How does an antibody hold a surface that is greasy in one place and charged right beside it? Hydrophobic side chains need a close fit, while charged groups need partners to replace the water they lose. That is the problem on this largely helical face of a bacterial putative pre-16S rRNA nuclease.

Here is the target: MPESKPNGRILALDLGRRRVGSAVSDELGITAQGLECFEIRGRQGLLARIKEYQQRFPITAIVLGKPSHLDGSPTGLSRMVEETKIFLERRLQLPVHLYDERFTSKIAQQSLHQSGIKLKNNKCLLDKTAATIILTDYLKDHAAS

And here is the starting antibody Fv: VH: QVQLQESGPGLVKPSETLSLTCTVSGFSVSEYNLHWVRQAPGKGLEWLGVIALGVYTDYNTPFTSRLTISVDTSKNQFSLKLSSVTAADTAVYYCARSIKTYFDHWGQGTLVTVSS VL: EIVLTQSPDFQSVTPKEKVTITCRASQSVSSSLHWYQQKPDQSPKLLIKHATQLVSGIPSRFSGSGSGTDFTLTINSLEAEDAATYYCQQQASSTWTFGQGTKLEIK

However plausible they look, all the structures and binding effects here are computed, not measured. Antibody residues carry HC or LC for heavy or light chain, and unlabelled residues are the target's. Numbering is sequential along each chain.

At the start, CDR-H2 lies against the helix bearing Ile107. CDR-H3, LC Lys49 and LC His50 gather around Asp141, while CDR-L3 meets Arg102, Phe103 and the loop around Leu70. Each trial mutates the best design so far, which we call the parent.

We begin with LC S93N, at a CDR-L3 serine that rests against Asp71. The ranking hardly moves, so the parent stays. The asparagine leans on Leu70 instead, apparently trading one modest contact for another.

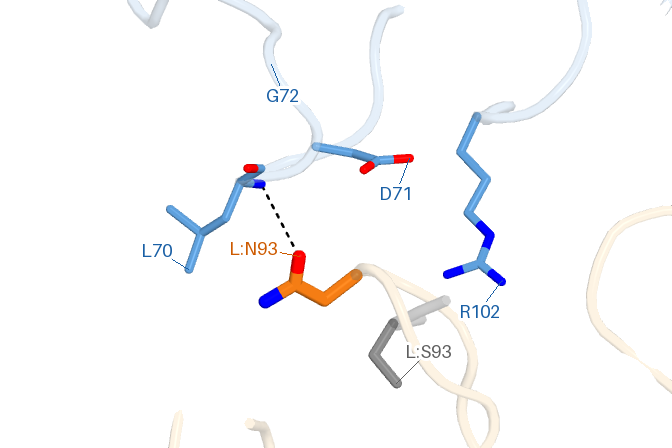
LC S93N, with the old side chain in gray, the new one in orange, and target Leu70, Asp71, Gly72 and Arg102 in blue. Dashes in these pictures mark polar contacts in a single prediction; the text follows the consensus of the predictions, so the two can differ.

Trial 2 is LC Q91G+A92S+S93G. The glutamine touches Phe103, the serine touches Asp71, and backbone hydrogen bonds link the glutamine to Arg102 and the alanine to Gly72 and Arg102. The modelled interaction gets stronger, and this becomes the parent. The Phe103, Gly72 and Asp71 contacts go, but each new residue has a backbone hydrogen bond with Arg102. Glycine's flexibility may let the loop settle there, though we cannot credit any single mutation.

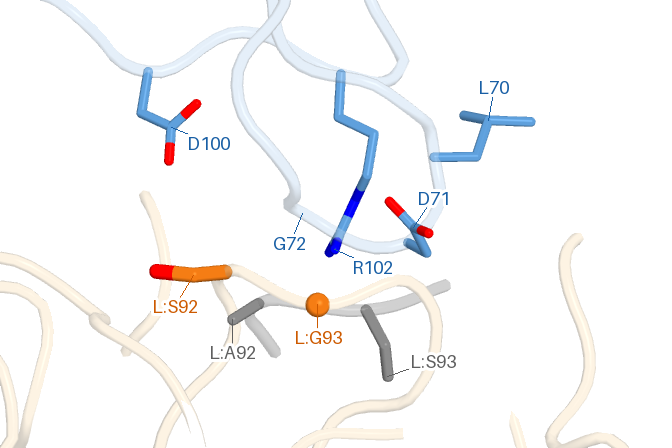
LC A92S+S93G beside target Asp71, Gly72, Asp100 and Arg102.

Next comes HC L53Y+D58I+Y102N. The leucine sits against Ile107 and Ile133, the aspartate against Phe103, and the tyrosine hydrogen-bonds to Asp141. This variant ranks far lower and is dropped. It cannot be placed reliably on the target, so we have no new contacts to read. Crowding near Ile107 and the loss of a partner for Asp141 are both possible causes.

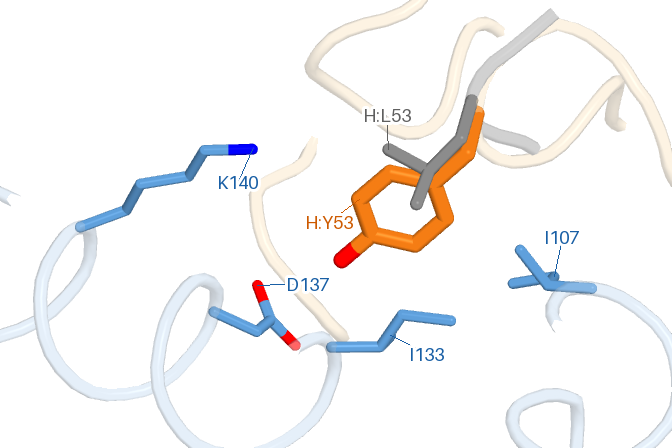
HC L53Y, overlaid on the parent's pose, near target Ile107 and Ile133.

Trial 4, LC G91Y, replaces a glycine that makes a backbone hydrogen bond with Arg102. It is predicted to bind worse, and we keep the glycine. The tyrosine reaches Phe103 but gives up that bond. Elsewhere, HC Lys100 gains contact with Asp137 and HC Leu53 loses Ile133. The added aromatic packing seems not to repay what is disturbed.

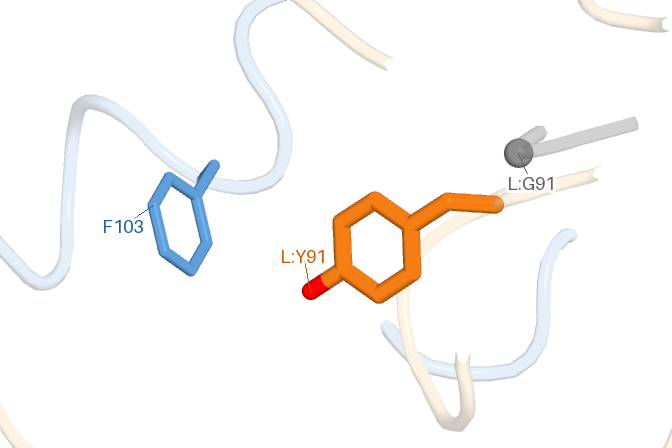
LC G91Y next to target Phe103.

In CDR-H3, HC I99Y changes an isoleucine lying against Lys140 and Asp141. The mutation is computed to be strongly unfavorable and is discarded. No dependable binding geometry emerges. Perhaps the long, rigid ring cannot fit where a compact branched side chain meets the helix.

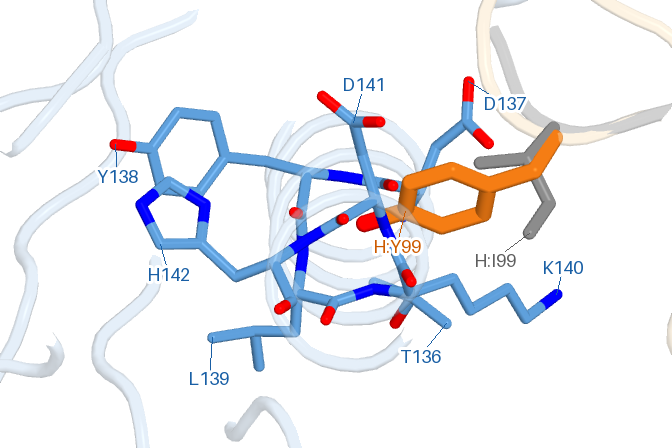
HC I99Y, overlaid on the parent's pose, with target Asp137, Lys140 and Asp141.

Trial 6 combines HC Y32D + HC L53D + LC H50F. The tyrosine contacts Lys140, the leucine contacts Ile107 and Ile133, and the histidine hydrogen-bonds to Asp141. Together they are expected to hurt badly, so the parent stands. Without a trustworthy complex we can only infer why: a charge arrives at a hydrophobic patch, and phenylalanine cannot supply histidine's hydrogen bond.

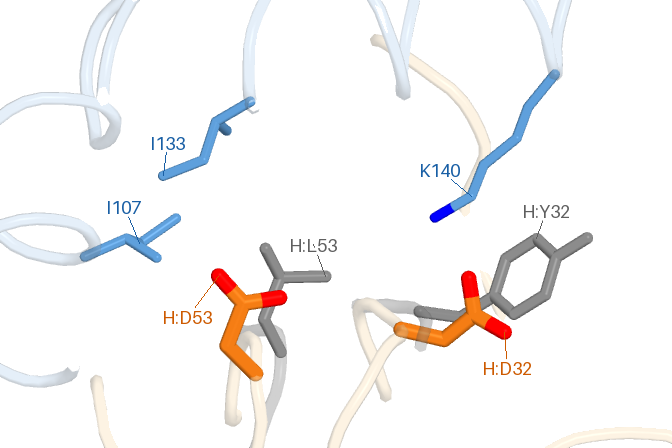
HC Y32D+L53D, overlaid on the parent's pose, with target Ile107, Ile133 and Lys140.

Now consider LC W96Y, at a CDR-L3 tryptophan that only grazes Arg102. The variant is predicted to bind better and takes over as parent. The tyrosine lies against both Arg102 and Phe103. Aromatic rings suit both neighbors, and the smaller ring probably fits this space more comfortably.

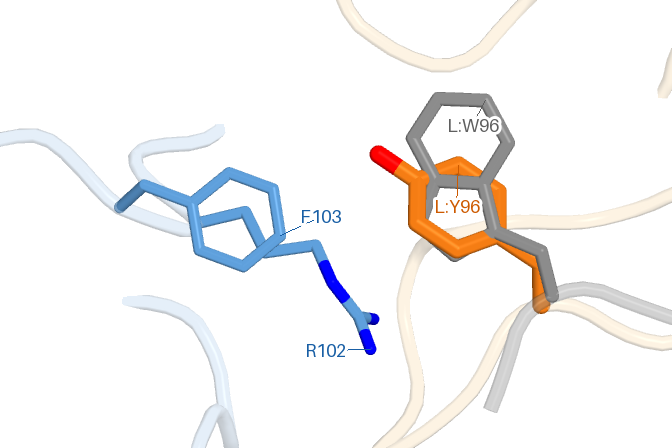
LC W96Y with target Arg102 and Phe103.

Trial 8 is LC S32G, in CDR-L1, where the serine just brushes Asp100. Predicted binding is essentially unchanged, and the serine stays. The glycine makes no lasting contact, while LC Ser94 gains a backbone hydrogen bond with Leu70. The side chain we removed seems to contribute little.

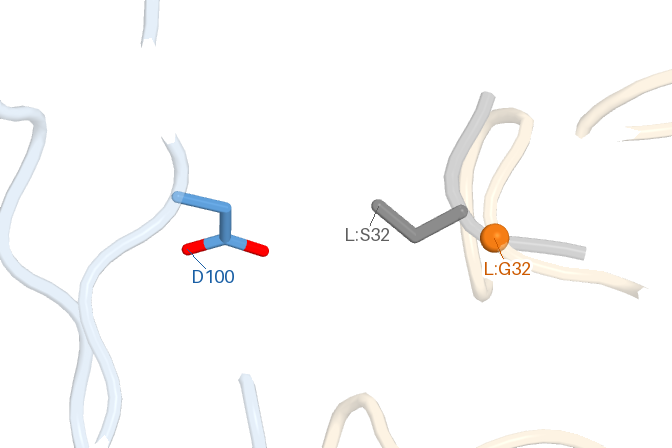
LC S32G near target Asp100.

With HC D58S, we shorten a CDR-H2 aspartate that touches Phe103. The two designs rank about level, so the parent is retained. Serine touches the same ring, which suggests that this contact does not need a negative charge.

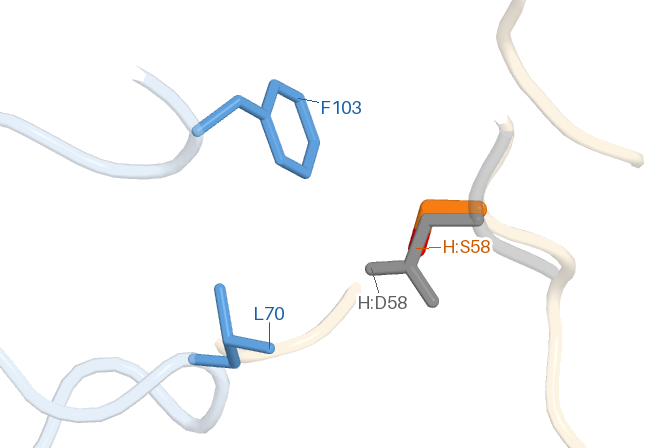
HC D58S with target Leu70 and Phe103.

Trial 10 brings HC I99V + LC S56W + LC Y96W. The isoleucine meets Lys140 and Asp141, the serine has no regular partner, and the tyrosine meets Arg102 and Phe103. The modelled interaction gets weaker, and none of these is kept. Valine preserves the isoleucine's contacts, but neither tryptophan engages the target consistently. HC Val50 also loses Phe103, although LC Ser92 gains a backbone hydrogen bond with Arg102. Given trial 7, the return to tryptophan at LC position 96 is a likely contributor.

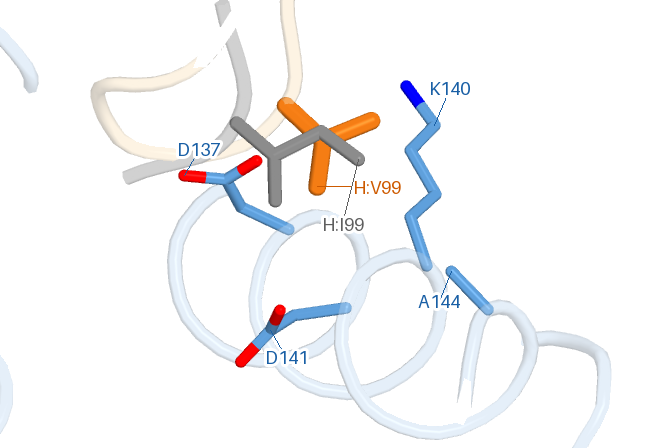
HC I99V beside target Asp137, Lys140 and Asp141.

In CDR-H1, HC E31D alters a glutamate joined to Lys140 by a backbone hydrogen bond. The computed effect is neutral, and we stay with glutamate. Aspartate keeps both the bond and the charge, so the difference in length appears unimportant.

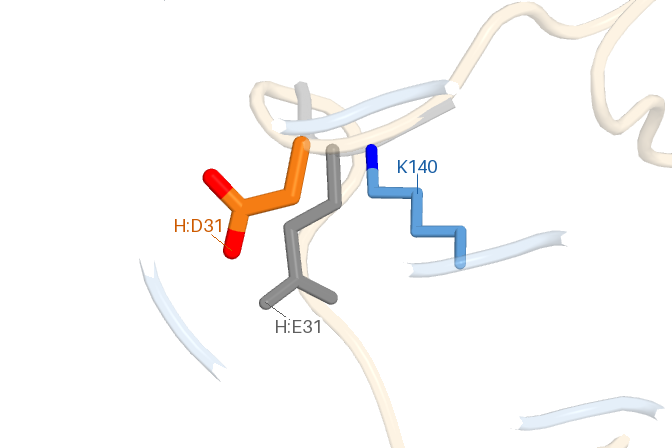
HC E31D next to target Lys140.

Trial 12 is HC E31R + HC Y56Q + LC S56G. It changes that same glutamate, a tyrosine spanning Phe103, Lys106 and Ile107, and a serine with no stable contact. The variant is predicted to bind far worse and is set aside. Its placement is too uncertain to give contacts. Arginine might repel Lys140, and glutamine lacks the tyrosine's broad packing surface, but we cannot separate these effects.

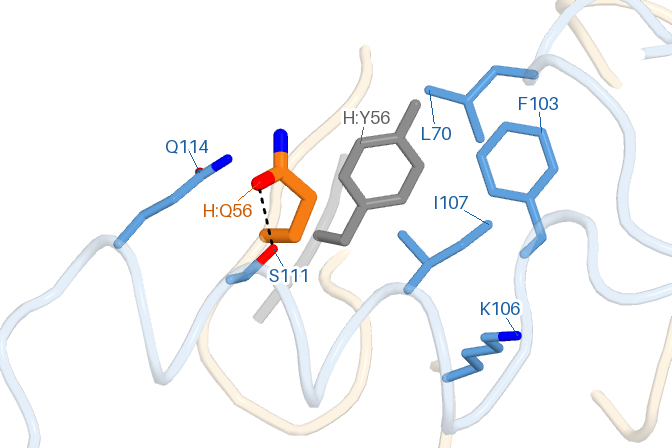
HC Y56Q with target Phe103, Lys106 and Ile107.

Then we have HC A52V, at a CDR-H2 alanine whose methyl group meets Ile107. It ranks far below the parent, which we keep. The prediction finds no convincing arrangement for the complex. Valine is chemically a natural partner for isoleucine, so the likely trouble is a lack of room.

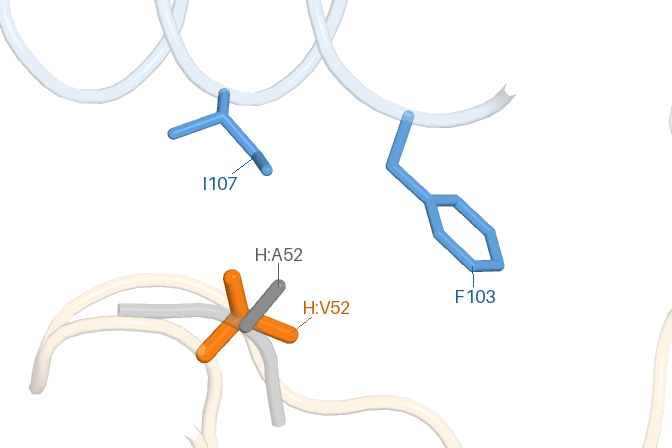
HC A52V near target Phe103 and Ile107.

Trial 14 is HC K100R, in CDR-H3. The lysine contacts Tyr99, Tyr138 and Asp141, with a salt bridge to Asp141 and a backbone hydrogen bond with Asp137. The mutation is computed to be favorable and is carried forward. Arginine retains all of this, adds packing against Asp137, and hydrogen-bonds to the backbone of Leu98. Its longer reach and extra donors probably let it serve the helix and the strand at once.

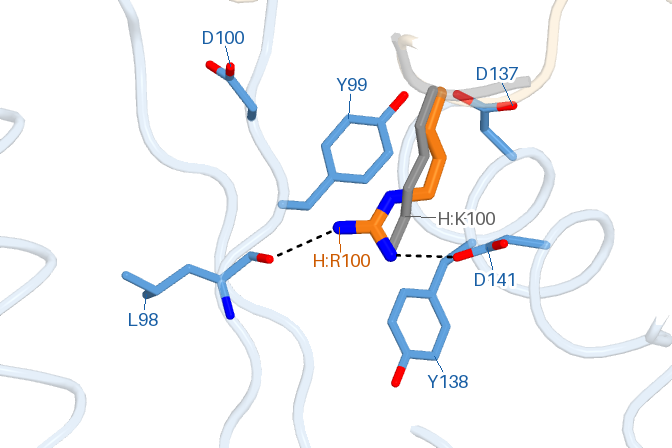
HC K100R among target Leu98, Tyr99, Asp137, Tyr138 and Asp141.

Back in CDR-L3, LC S94M replaces a serine that has a backbone hydrogen bond with Arg102. The ranking stays much the same, as does our choice of parent. Methionine keeps the bond and adds contact with Leu70. The contacts do not explain why that addition earns nothing.

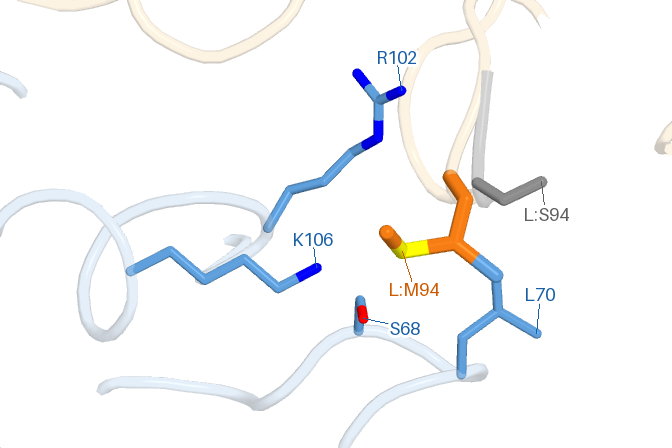
LC S94M with target Leu70 and Arg102.

Trial 16 joins HC A52L + HC L53A + LC Y96W. The alanine and leucine both rest on Ile107, and the tyrosine on Arg102 and Phe103. The modelled interaction gets much weaker, and the set is rejected. The new leucine reaches Phe103 and Ile107, but the new alanine scarcely meets Ile107, and the tryptophan holds only Phe103. HC Tyr56 and HC Asp58 both lose Phe103. Bulk at HC position 52 may displace its neighbors, in keeping with trial 13, although the other mutations could share the blame.

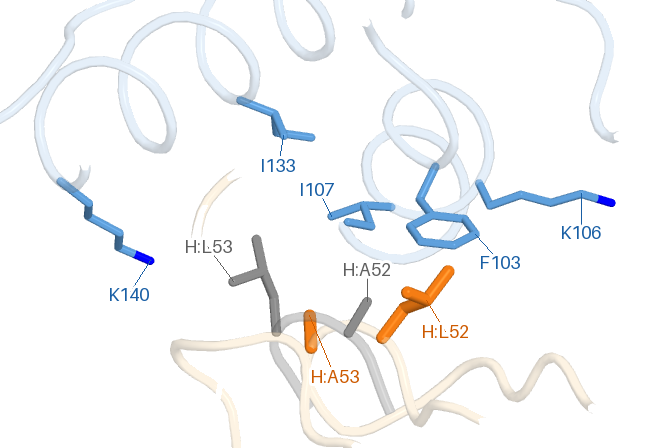
HC A52L+L53A beside target Phe103, Ile107 and Ile133.

Trial 17, LC G93Q, gives a side chain to a glycine that makes a backbone hydrogen bond with Arg102. It is expected neither to help nor to hurt, so the glycine remains. The glutamine lies against Ser68 and Gly72, and the backbone bond switches to Asp100. As in the first trial, this position seems able to swap partners at little cost.

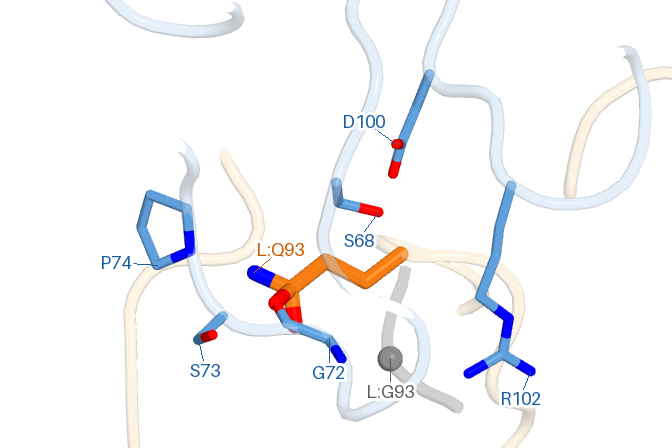
LC G93Q with target Ser68, Gly72, Asp100 and Arg102.

The best design overall is therefore the one from trial 14, carrying LC Q91G+A92S+S93G+W96Y and HC K100R. It ranks far higher than the start, and its interface is predicted with confidence.

Here is its sequence: VH: QVQLQESGPGLVKPSETLSLTCTVSGFSVSEYNLHWVRQAPGKGLEWLGVIALGVYTDYNTPFTSRLTISVDTSKNQFSLKLSSVTAADTAVYYCARSIRTYFDHWGQGTLVTVSS VL: EIVLTQSPDFQSVTPKEKVTITCRASQSVSSSLHWYQQKPDQSPKLLIKHATQLVSGIPSRFSGSGSGTDFTLTINSLEAEDAATYYCQQGSGSTYTFGQGTKLEIK

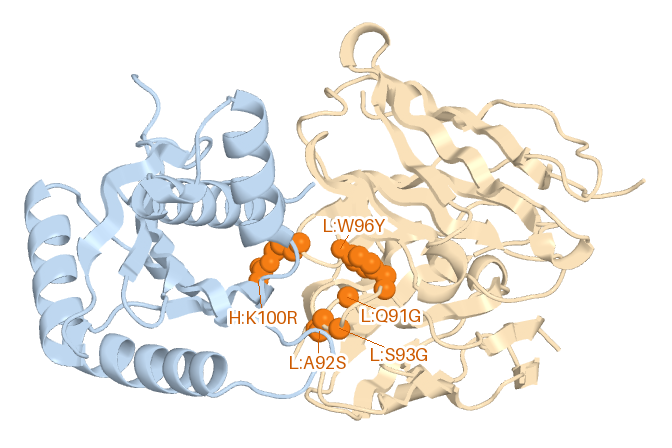
The whole final complex, with the target in pale blue, the antibody in pale orange, and side chains that differ from the start as orange spheres.

So what does this target want? Around Asp141, the predictions favor positive charge and hydrogen-bond donors: HC Arg100, which also reaches the Leu98 backbone, supported by HC Tyr102, LC Lys49 and LC His50. Beside them, they favor the compact aliphatic HC Ile99. Around Arg102, they favor small residues at LC positions 91 to 93, taken as a set, with backbone hydrogen bonds holding the arginine and LC Ser92 bonding to Asp100 in the final model. LC Tyr96 covers both Arg102 and Phe103. Over Phe103 and Ile107, the favored surface is closely fitted and mostly hydrophobic, built from HC Val50, HC Ala52, HC Leu53, HC Val55 and HC Tyr56.

The predictions tolerate modest changes at HC positions 31 and 58 and LC position 32, and longer side chains at LC positions 93 and 94, without rewarding them. They argue against enlarging HC Ala52, against tyrosine at HC position 99 or LC position 91, and against tryptophan at LC position 96. Less certainly, because those mutations came in groups, they also discourage making the hydrophobic patch polar or taking hydrogen-bond partners away from Asp141.